Our target is the DsbD N-terminal domain-containing protein from Solimonas, a relative of the thiol:disulfide interchange proteins. The site we care about is made mostly of loops, which offer a binder both hydrophobic side chains and exposed backbone.

Here is the target sequence, which may be one domain of the protein: MSLIRLTGAALLVVSTAAAANTHLFDGPASANDLLTAAQAFSMLPVERHGQSLHLSWSIAPGYYLYRQRIKVETLAPSAAGVEAIRLPDGIAHHDDHFGDVEIYRNDLEADVPLSATPSAPLRVRVTYQGCADAGVCYPPQTVVQTIAP

And here is our starting design, a helical minibinder of 74 residues: GESLREELRELFLELLEYFSGDEEELLSMFSEEQRRVFYKVFFGDPDPSREEYREMRRELEFYIELYEREREER

Predicted structure:
């Protein structure tokens, strides 16, 4: 009896319409199921390596940072500027927030050349943004640090 | 209706306070579809559907909870 009832396919077709109406937000039921931004995207203190700054992030499993959303800039007053950040190649990724992008998982290290040797403390603002694989994106994160000359 | 719009507007405004009023930063967390609901709420027609209201409300309450937790941990 039940083996011939391949007509169960008709029930499967009916169920697909209900799923289409609920796709605006697919995140977890509670924010407590996700790490905070600081836990998910842990940026280490900026290091000075000669004429470059060295940036490091630890990225929690199930989370990622956008390559295209990483920015570094100097803040006034500053005797030196930063040159273009040297980011490694990312992983190709597509999501509903930014479309086709590159992302980083696990660890990220980058170097930022300085335009000159600073003669005074250098104030640096680092901005970055990432998401959870569960489909929740965090606001951009901003870290400001003062780097000794 | 207007009740749904008003309720969503209040939730968006509550969340926006965590961004010091920076709409651009807030909207960066949303998909294009979710941003359209924001614009329906603040700028006009048509009103959000009941389904859009339900889903967006859940998302906004989720982010408010997340940001309250992050603020408490700082």
């Amino acid at each position: 009896m039940s083996l011939i009832r391949l007509t169960g396919a008709a029930l499967l077709v009916v169920s697909t319409a209900a799923a289409a109406n609920t796709h605006l937000f697919d995140g977890p039921a509670s924010a407590n199921d996700l790490l905070t931004a600081a836990q998910a995207f842990s940026m280490l203190p900026v290091e000075r390596h000669g004429q470059s700054l060295h940036l490091s992030w630890s990225i929690a499993p199930g989370y990622y940072l956008y390559r295209q959303r990483i920015k570094v800039e100097t803040l006034a007053p500053s005797a030196a500027g930063v040159e273009a950040i040297r980011l490694p190649d990312g992983i190709a990724h597509h999501d509903d927030h930014f479309g086709d992008v590159e992302i980083y998982r696990n660890d990220l290290e980058a170097d930022v050349p300085l335009s000159a040797t600073p003669s005074a403390p250098l104030r640096v603002r680092v901005t970055y943004q990432g998401c959870a694989d569960a489909g929740v994106c965090y606001p951009p994160q901003t870290v400001v640090q003062t780097i000794a000359p | 209706g207007e009740s749904l719009r008003e309720e969503l507007r209040e939730l968006f405004l509550e969340l926006l306070e965590y961004f010091s009023g920076d709409e651009e930063e807030l909207l960066s967390m949303f998909s294009e579809e979710q941003r359209r609901v924001f614009y329906k709420v603040f700028f006009g027609d048509p009103d959000p559907s009941r389904e859009e209201y339900r889903e967006m409300r859940r998302e906004l309450e989720f982010y408010i909870e997340l940001y309250e937790r992050e603020r408490e941990e700082r």

Every structure and binding effect I describe is a computed prediction, and nothing has been measured.

Let's get our bearings. The binder's fourth helix runs along the target from L24 and F25, past A31, to T36 and A37, and also meets the target stretch from V136 to P139. The second helix and the loop after it reach target D96, H97, Q129 and Y138 to P140, while the third helix sits by target L24. Each mutant carries one swap, made on the best design so far, which I'll call the working design.

We begin in the fourth helix with E55→D, which is predicted to be harmless. Glutamate lies against target L24, and aspartate, with the same charge and one carbon less, does too. The extra reach seems unnecessary, but a tie doesn't replace the working design, so E55 stays.

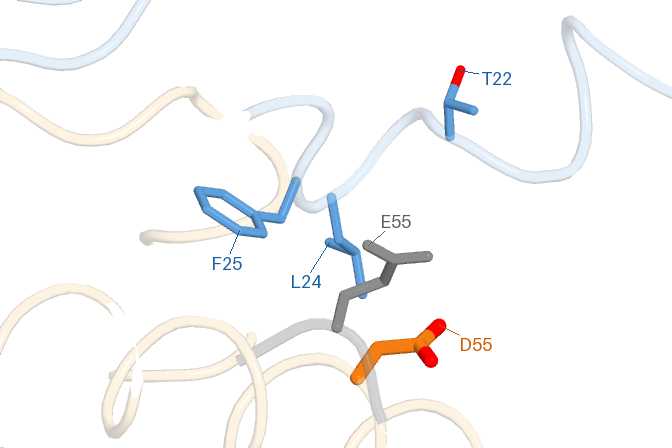
E55→D beside target T22, L24 and F25, with the old side chain in gray, the new one in orange and target residues in blue. In every panel, a dashed line is a polar contact in that particular model; some don't hold up in repeat predictions, and the text doesn't count them.

The same shortening farther along the helix, E70→D, is also predicted to be harmless. Either acid rests on target T36 and hydrogen-bonds to the backbone of target A37. Aspartate also leans on A37, and binder R69 and E73 pick up contacts with T36. Notice that these additions bring no clear advantage. We keep E70.

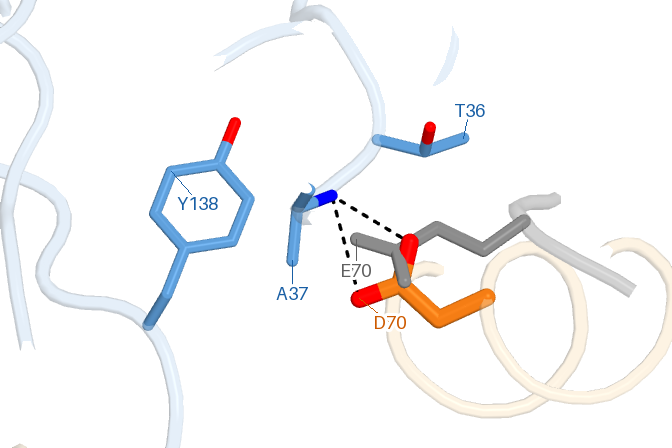
E70→D with target T36, A37 and Y138.

Now take F62→Y. This swap is predicted to be harmful. The phenylalanine projects from the fourth helix into a largely hydrophobic pocket formed by target F25, P28, S30, A31, L34 and V136. Tyrosine adds a hydroxyl, which may be hard to fit or costly to bury there. That is only an inference, because the mutant can't be placed reliably on the target. F62 remains.

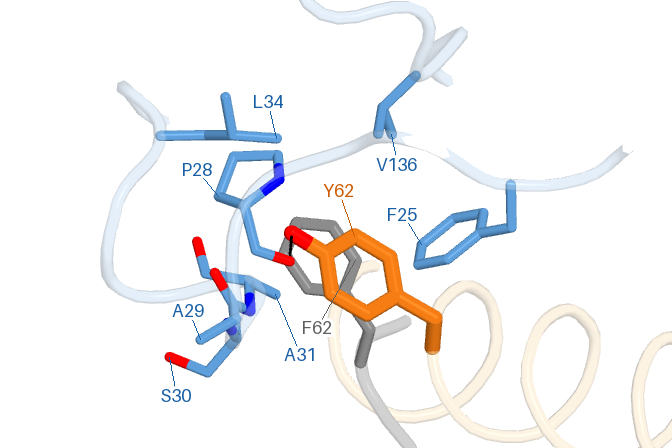
F62→Y among target F25, P28, A31, L34 and V136.

One turn along, E65→I is predicted to be harmless. The binder's glutamate hydrogen-bonds to target S30 and touches target A31. Isoleucine keeps the A31 contact, but its hydrocarbon side chain can't form the bond. That bond appears dispensable, and the working design is unchanged.

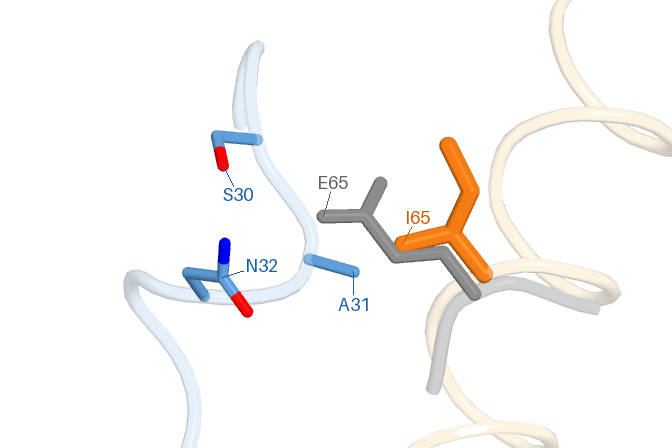
E65→I next to target S30, A31 and N32.

Let's move to the loop between the binder's second and third helices, where S31→H comes out as harmless in the prediction. Serine touches target D96, and histidine extends that to target H97, with a hydrogen bond. Among the shifts elsewhere, binder E25 gains a salt bridge to target R69, while binder S28 loses its hydrogen bond to target Q129. Gains and losses may cancel, and we stay with serine.

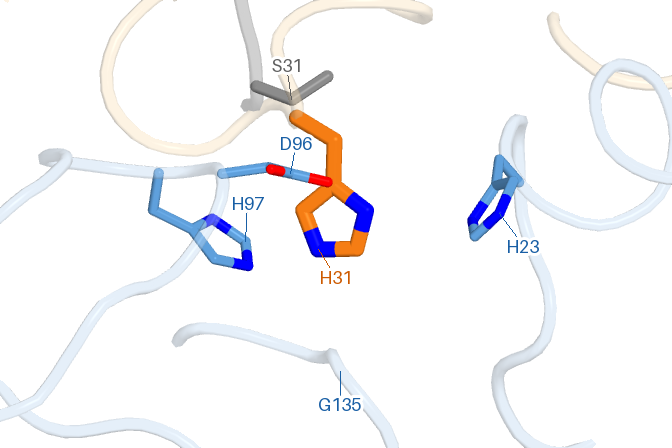
S31→H with target H23, D96, H97 and G135.

Back in the fourth helix, F62→L is predicted to be harmless, though with some doubt. Leucine is smaller than phenylalanine and entirely nonpolar, so it might suit the pocket around target F25, L34 and V136 better than tyrosine does. But this mutant's position on the target is uncertain too, and I can't tell you which contacts survive. We keep the phenylalanine.

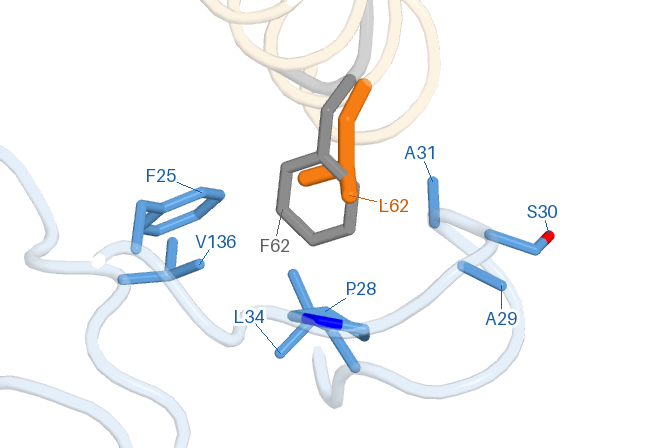
F62→L among target F25, P28, A31, L34 and V136.

What about L66→K? The prediction is that it's harmful. This fourth-helix leucine sits against target A31 and Y138, a methyl group and an aromatic ring. Lysine would bring a charge into that setting, where shedding water is probably expensive. There is no trustworthy model of the mutant complex to confirm this, and L66 stays.

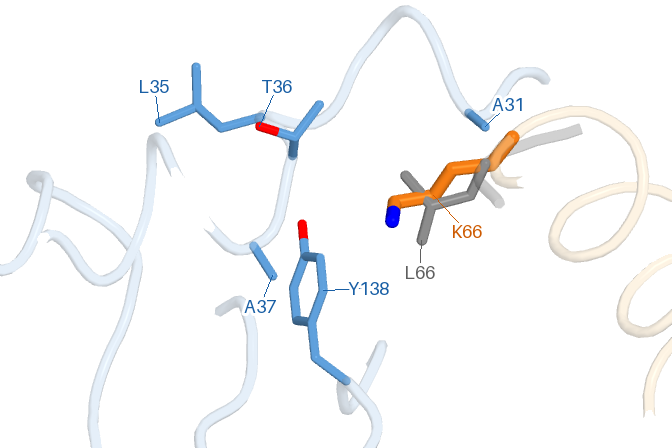
L66→K, laid onto the earlier design's pose, with target A31, L35, T36, A37 and Y138.

Over in the first helix, F19→N is predicted to be helpful. Phenylalanine rests on target P139, whereas the small, polar asparagine only grazes it. Elsewhere, binder E73 gains a hydrogen bond to target Q39, and binder R69 loses one to the backbone of target L35. The ring seems unnecessary, but these contacts don't really explain the improvement. This mutant becomes the working design.

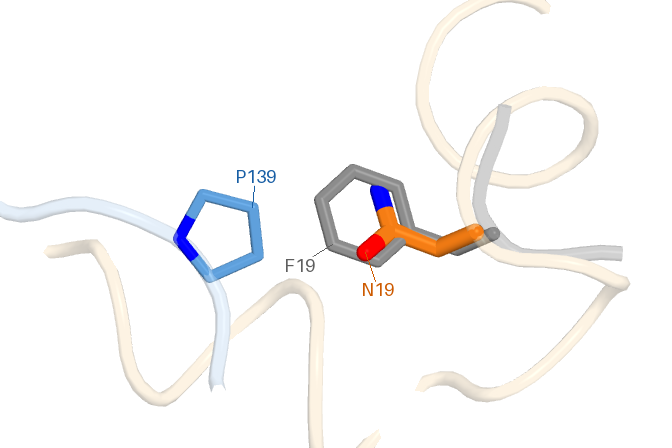
F19→N beside target P139.

At the start of the third helix, E32→A is predicted to be harmless. This residue hydrogen-bonds to target D96, backbone to backbone, and alanine does so just as glutamate does. A bond that uses no side-chain atoms can plausibly survive such a trim. We carry on with E32.

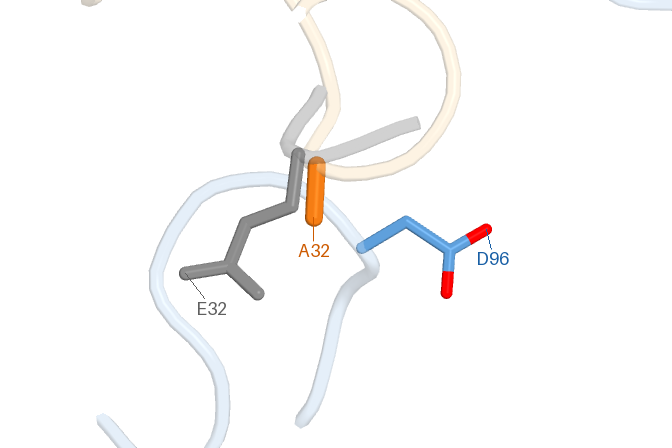
E32→A beside target D96.

The swap E55→R reverses a charge, and it too is predicted to be harmless. Arginine only brushes target L24, where glutamate makes fuller contact. Binder Q34 loses its hydrogen bond to L24, binder V37 comes away from that same leucine, and binder R58 stops resting on target F25. The contacts don't tell us why this loosening is tolerated. E55 stays.

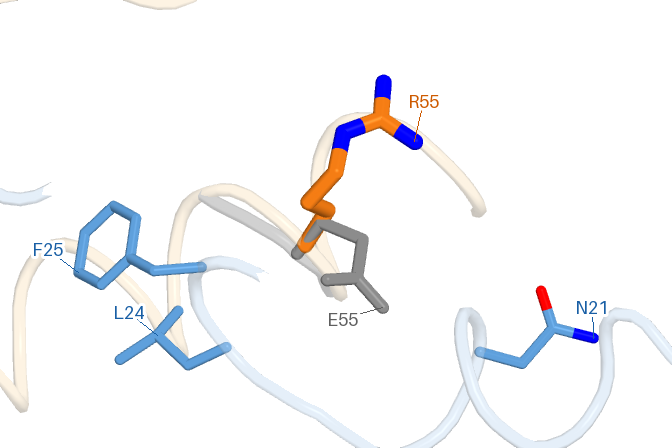
E55→R with target N21, L24 and F25.

We return to the binder's loop for S31→N, a swap predicted to be harmless. Asparagine keeps serine's contact with target D96, adds target H97, and hydrogen-bonds to the backbone of target H23. Meanwhile binder E65 loses its bond to target S30. As with histidine, a larger polar side chain reaches farther with no net benefit, so we don't adopt it.

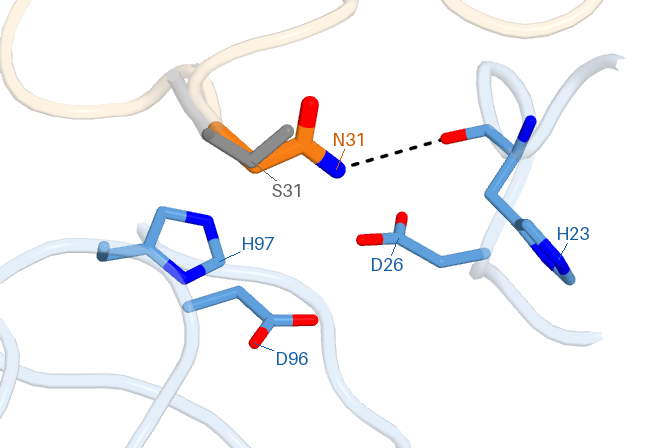
S31→N with target H23, D26, D96 and H97.

At the same position, S31→T is predicted to be helpful. Threonine touches both D96 and H97 on the target, where serine touches only D96, although binder E73 gives up its bond to target Q39. Reaching H97 can't be the whole story, since histidine and asparagine reach it too. Perhaps a compact, branched side chain that keeps its hydroxyl fits this polar spot especially well. T31 joins N19 in the working design.

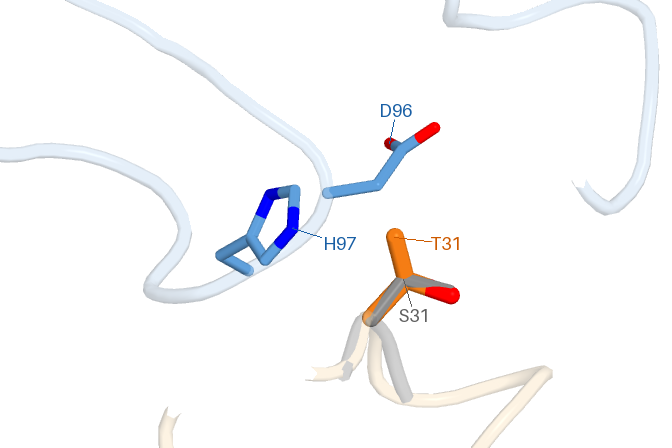
S31→T beside target D96 and H97.

In the fourth helix, the prediction for E59→D is that it's harmless. Glutamate lies against target F25, and the shorter aspartate hardly reaches it. Binder Q34 and R58 lose their hydrogen bonds to the target backbone at L24 and F25, while binder R69 gains one at target L35 and binder M29 meets target Y138. This looks like an even trade, and the swap isn't kept.

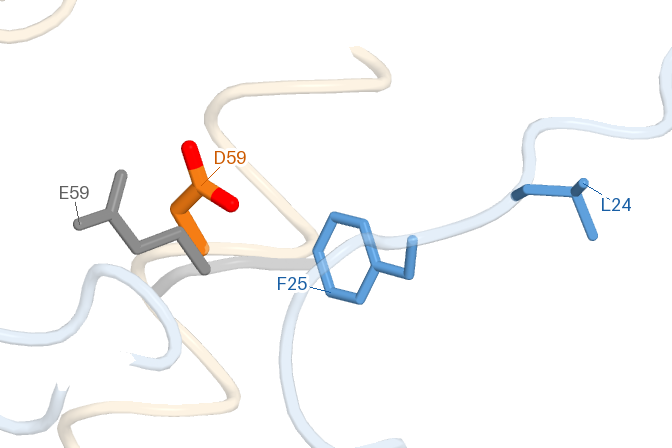
E59→D beside target L24 and F25.

In the third helix we have E33→M, which is predicted to be harmless. Both side chains rest on target L24. You might expect methionine to be a better partner for a leucine, but it makes no new contact, and the working design keeps its glutamate.

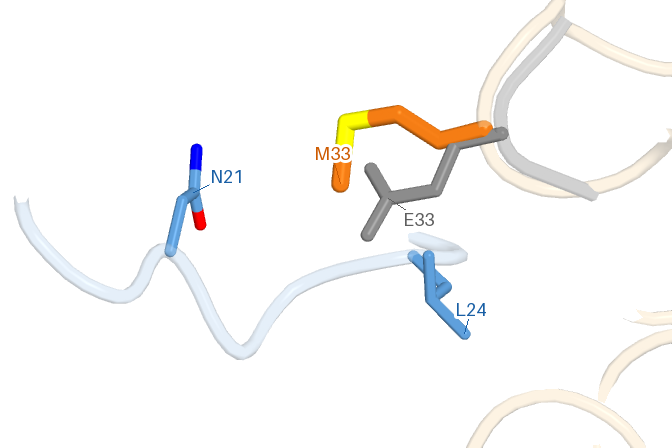
E33→M with target N21 and L24.

Now consider E59→A. This one is predicted to be helpful. Alanine still contacts target F25, though binder Q34 packs less against target L24 and binder Y63 loses its contact and hydrogen bond with target C137. Compare it with aspartate, which shortens the side chain and keeps the charge. My reading is that the F25 ring prefers a small nonpolar neighbor to either acid. We carry A59 forward.

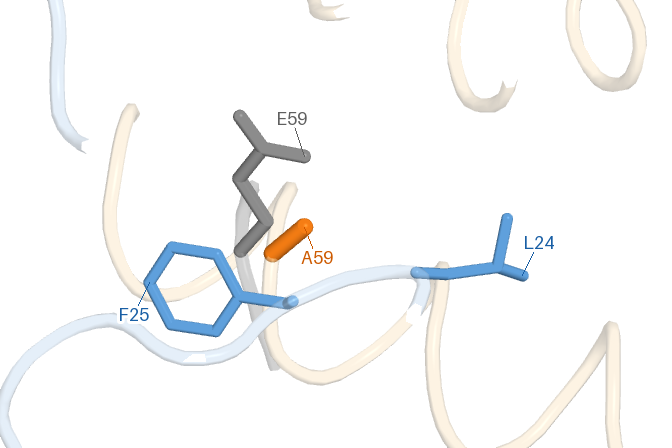
E59→A beside target L24 and F25.

In the binder's loop, T31→V is predicted to be very harmful. Valine has nearly threonine's shape, with a methyl in place of the hydroxyl, and it still touches target D96 and H97. Binder Q34 and Y63 even recover interactions with target L24 and C137, so the contacts don't account for the large drop. But serine, histidine, asparagine and threonine are all polar, which suggests that a purely hydrophobic group is unwelcome beside this aspartate and histidine. T31 stays.

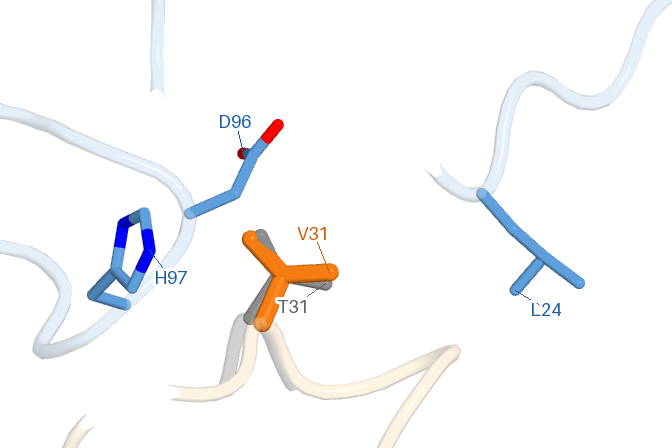
T31→V with target L24, D96 and H97.

Near the binder's C-terminus, E73→A is predicted to be helpful. In the working design, glutamate only skims target T36, while alanine settles against it. One turn back, binder R69 leaves T36 and gains a hydrogen bond to target N32. Closer packing, that rearrangement and alanine's liking for helices could each contribute. A73 enters the working design.

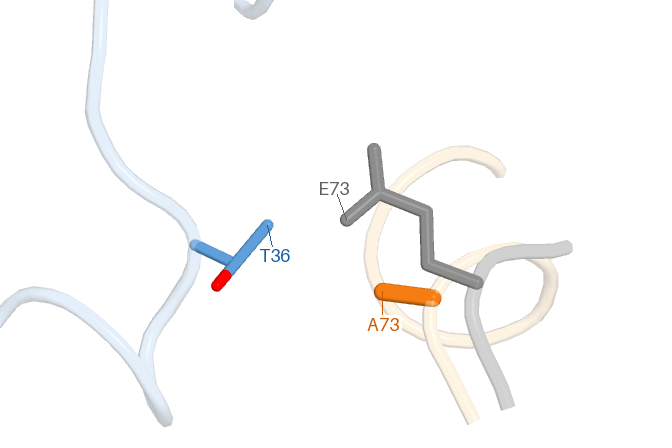
E73→A beside target T36.

For Q34→L, in the third helix, the predicted effect is strongly harmful. The binder's glutamine hydrogen-bonds to the backbone of target L24. Leucine can't do that with its side chain, and it makes only glancing contact with target L24 and F25. Among other shifts, binder S28 and R69 lose hydrogen bonds to target Q129 and N32. Remember that the L24 bond also disappears in the E55→R and E59→D mutants without penalty, so the damage probably involves leucine's poor fit or the wider disturbance as well. We keep Q34.

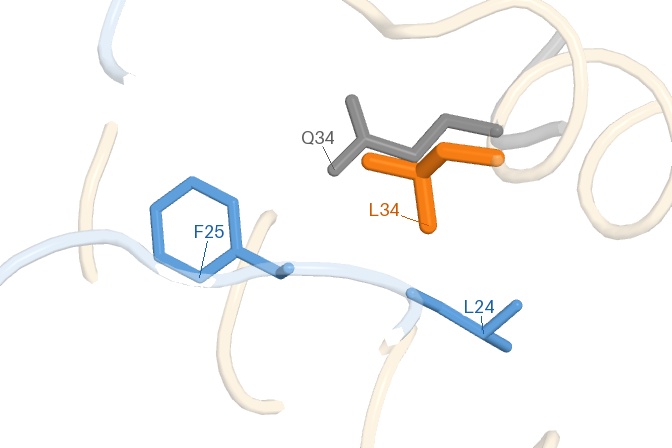
Q34→L beside target L24 and F25.

In the fourth helix, E61→N is predicted to be harmless. Neither glutamate nor asparagine makes any lasting contact with the target, which is probably why exchanging them matters so little. The working design stays as it is.

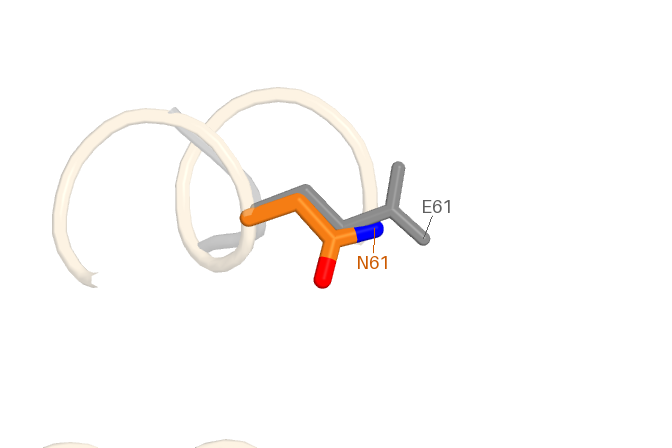
E61→N, with no target residue near enough to be drawn.

That leaves us with our best design, which carries F19→N, S31→T, E59→A and E73→A. It is predicted to be far better than the starting design, and its interface is modelled with confidence.

Here is its sequence: GESLREELRELFLELLEYNSGDEEELLSMFTEEQRRVFYKVFFGDPDPSREEYREMRRALEFYIELYEREREAR

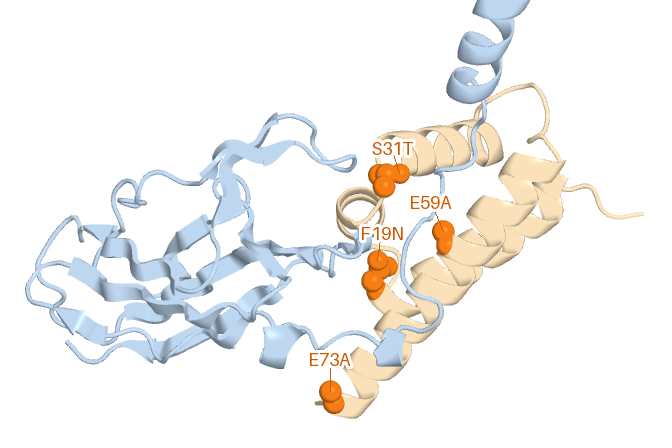
The whole final complex, with the target in pale blue, the binder in pale orange and the side chains that differ from the start as orange spheres.

So what does this target want from a binder? The predictions favor a nonpolar center on the fourth helix, with binder F62 in the pocket around target F25, L34 and V136, and binder L66 against target A31 and Y138. Avoid tyrosine at 62 and lysine at 66. Leucine may serve at 62, though its fit is uncertain. On either side of that center, alanine is favored over glutamate at binder 59, facing target F25, and at binder 73, facing target T36. At binder 19, near target P139, asparagine is favored over the bulky phenylalanine.

Around that center, the modelled interface uses polar side chains to hold the target's exposed backbone. Binder Q34 bonds to target L24, binder R35 to target H97, binder R58 to target F25, binder R69 to target A31 and L34, and binder E70 to target A37. The second helix adds E25, S28 and M29, against target Q129, H97 and Y138 to P140. Most of these binder positions are untested, but aspartate also serves at 70, and glutamine is strongly preferred to leucine at 34. Beside target D96 and H97, the predictions favor a polar residue at binder 31, with threonine the best of those tried and valine the one to avoid.

Binder positions 32, 33, 55, 61 and 65 tolerate the swaps we've seen, and extra contacts alone are a poor guide to improvement. What the predictions favor is a match in chemistry, with nonpolar side chains of the right size against the target's central hydrophobic patch and polar ones where the binder's loop and third helix meet polar groups.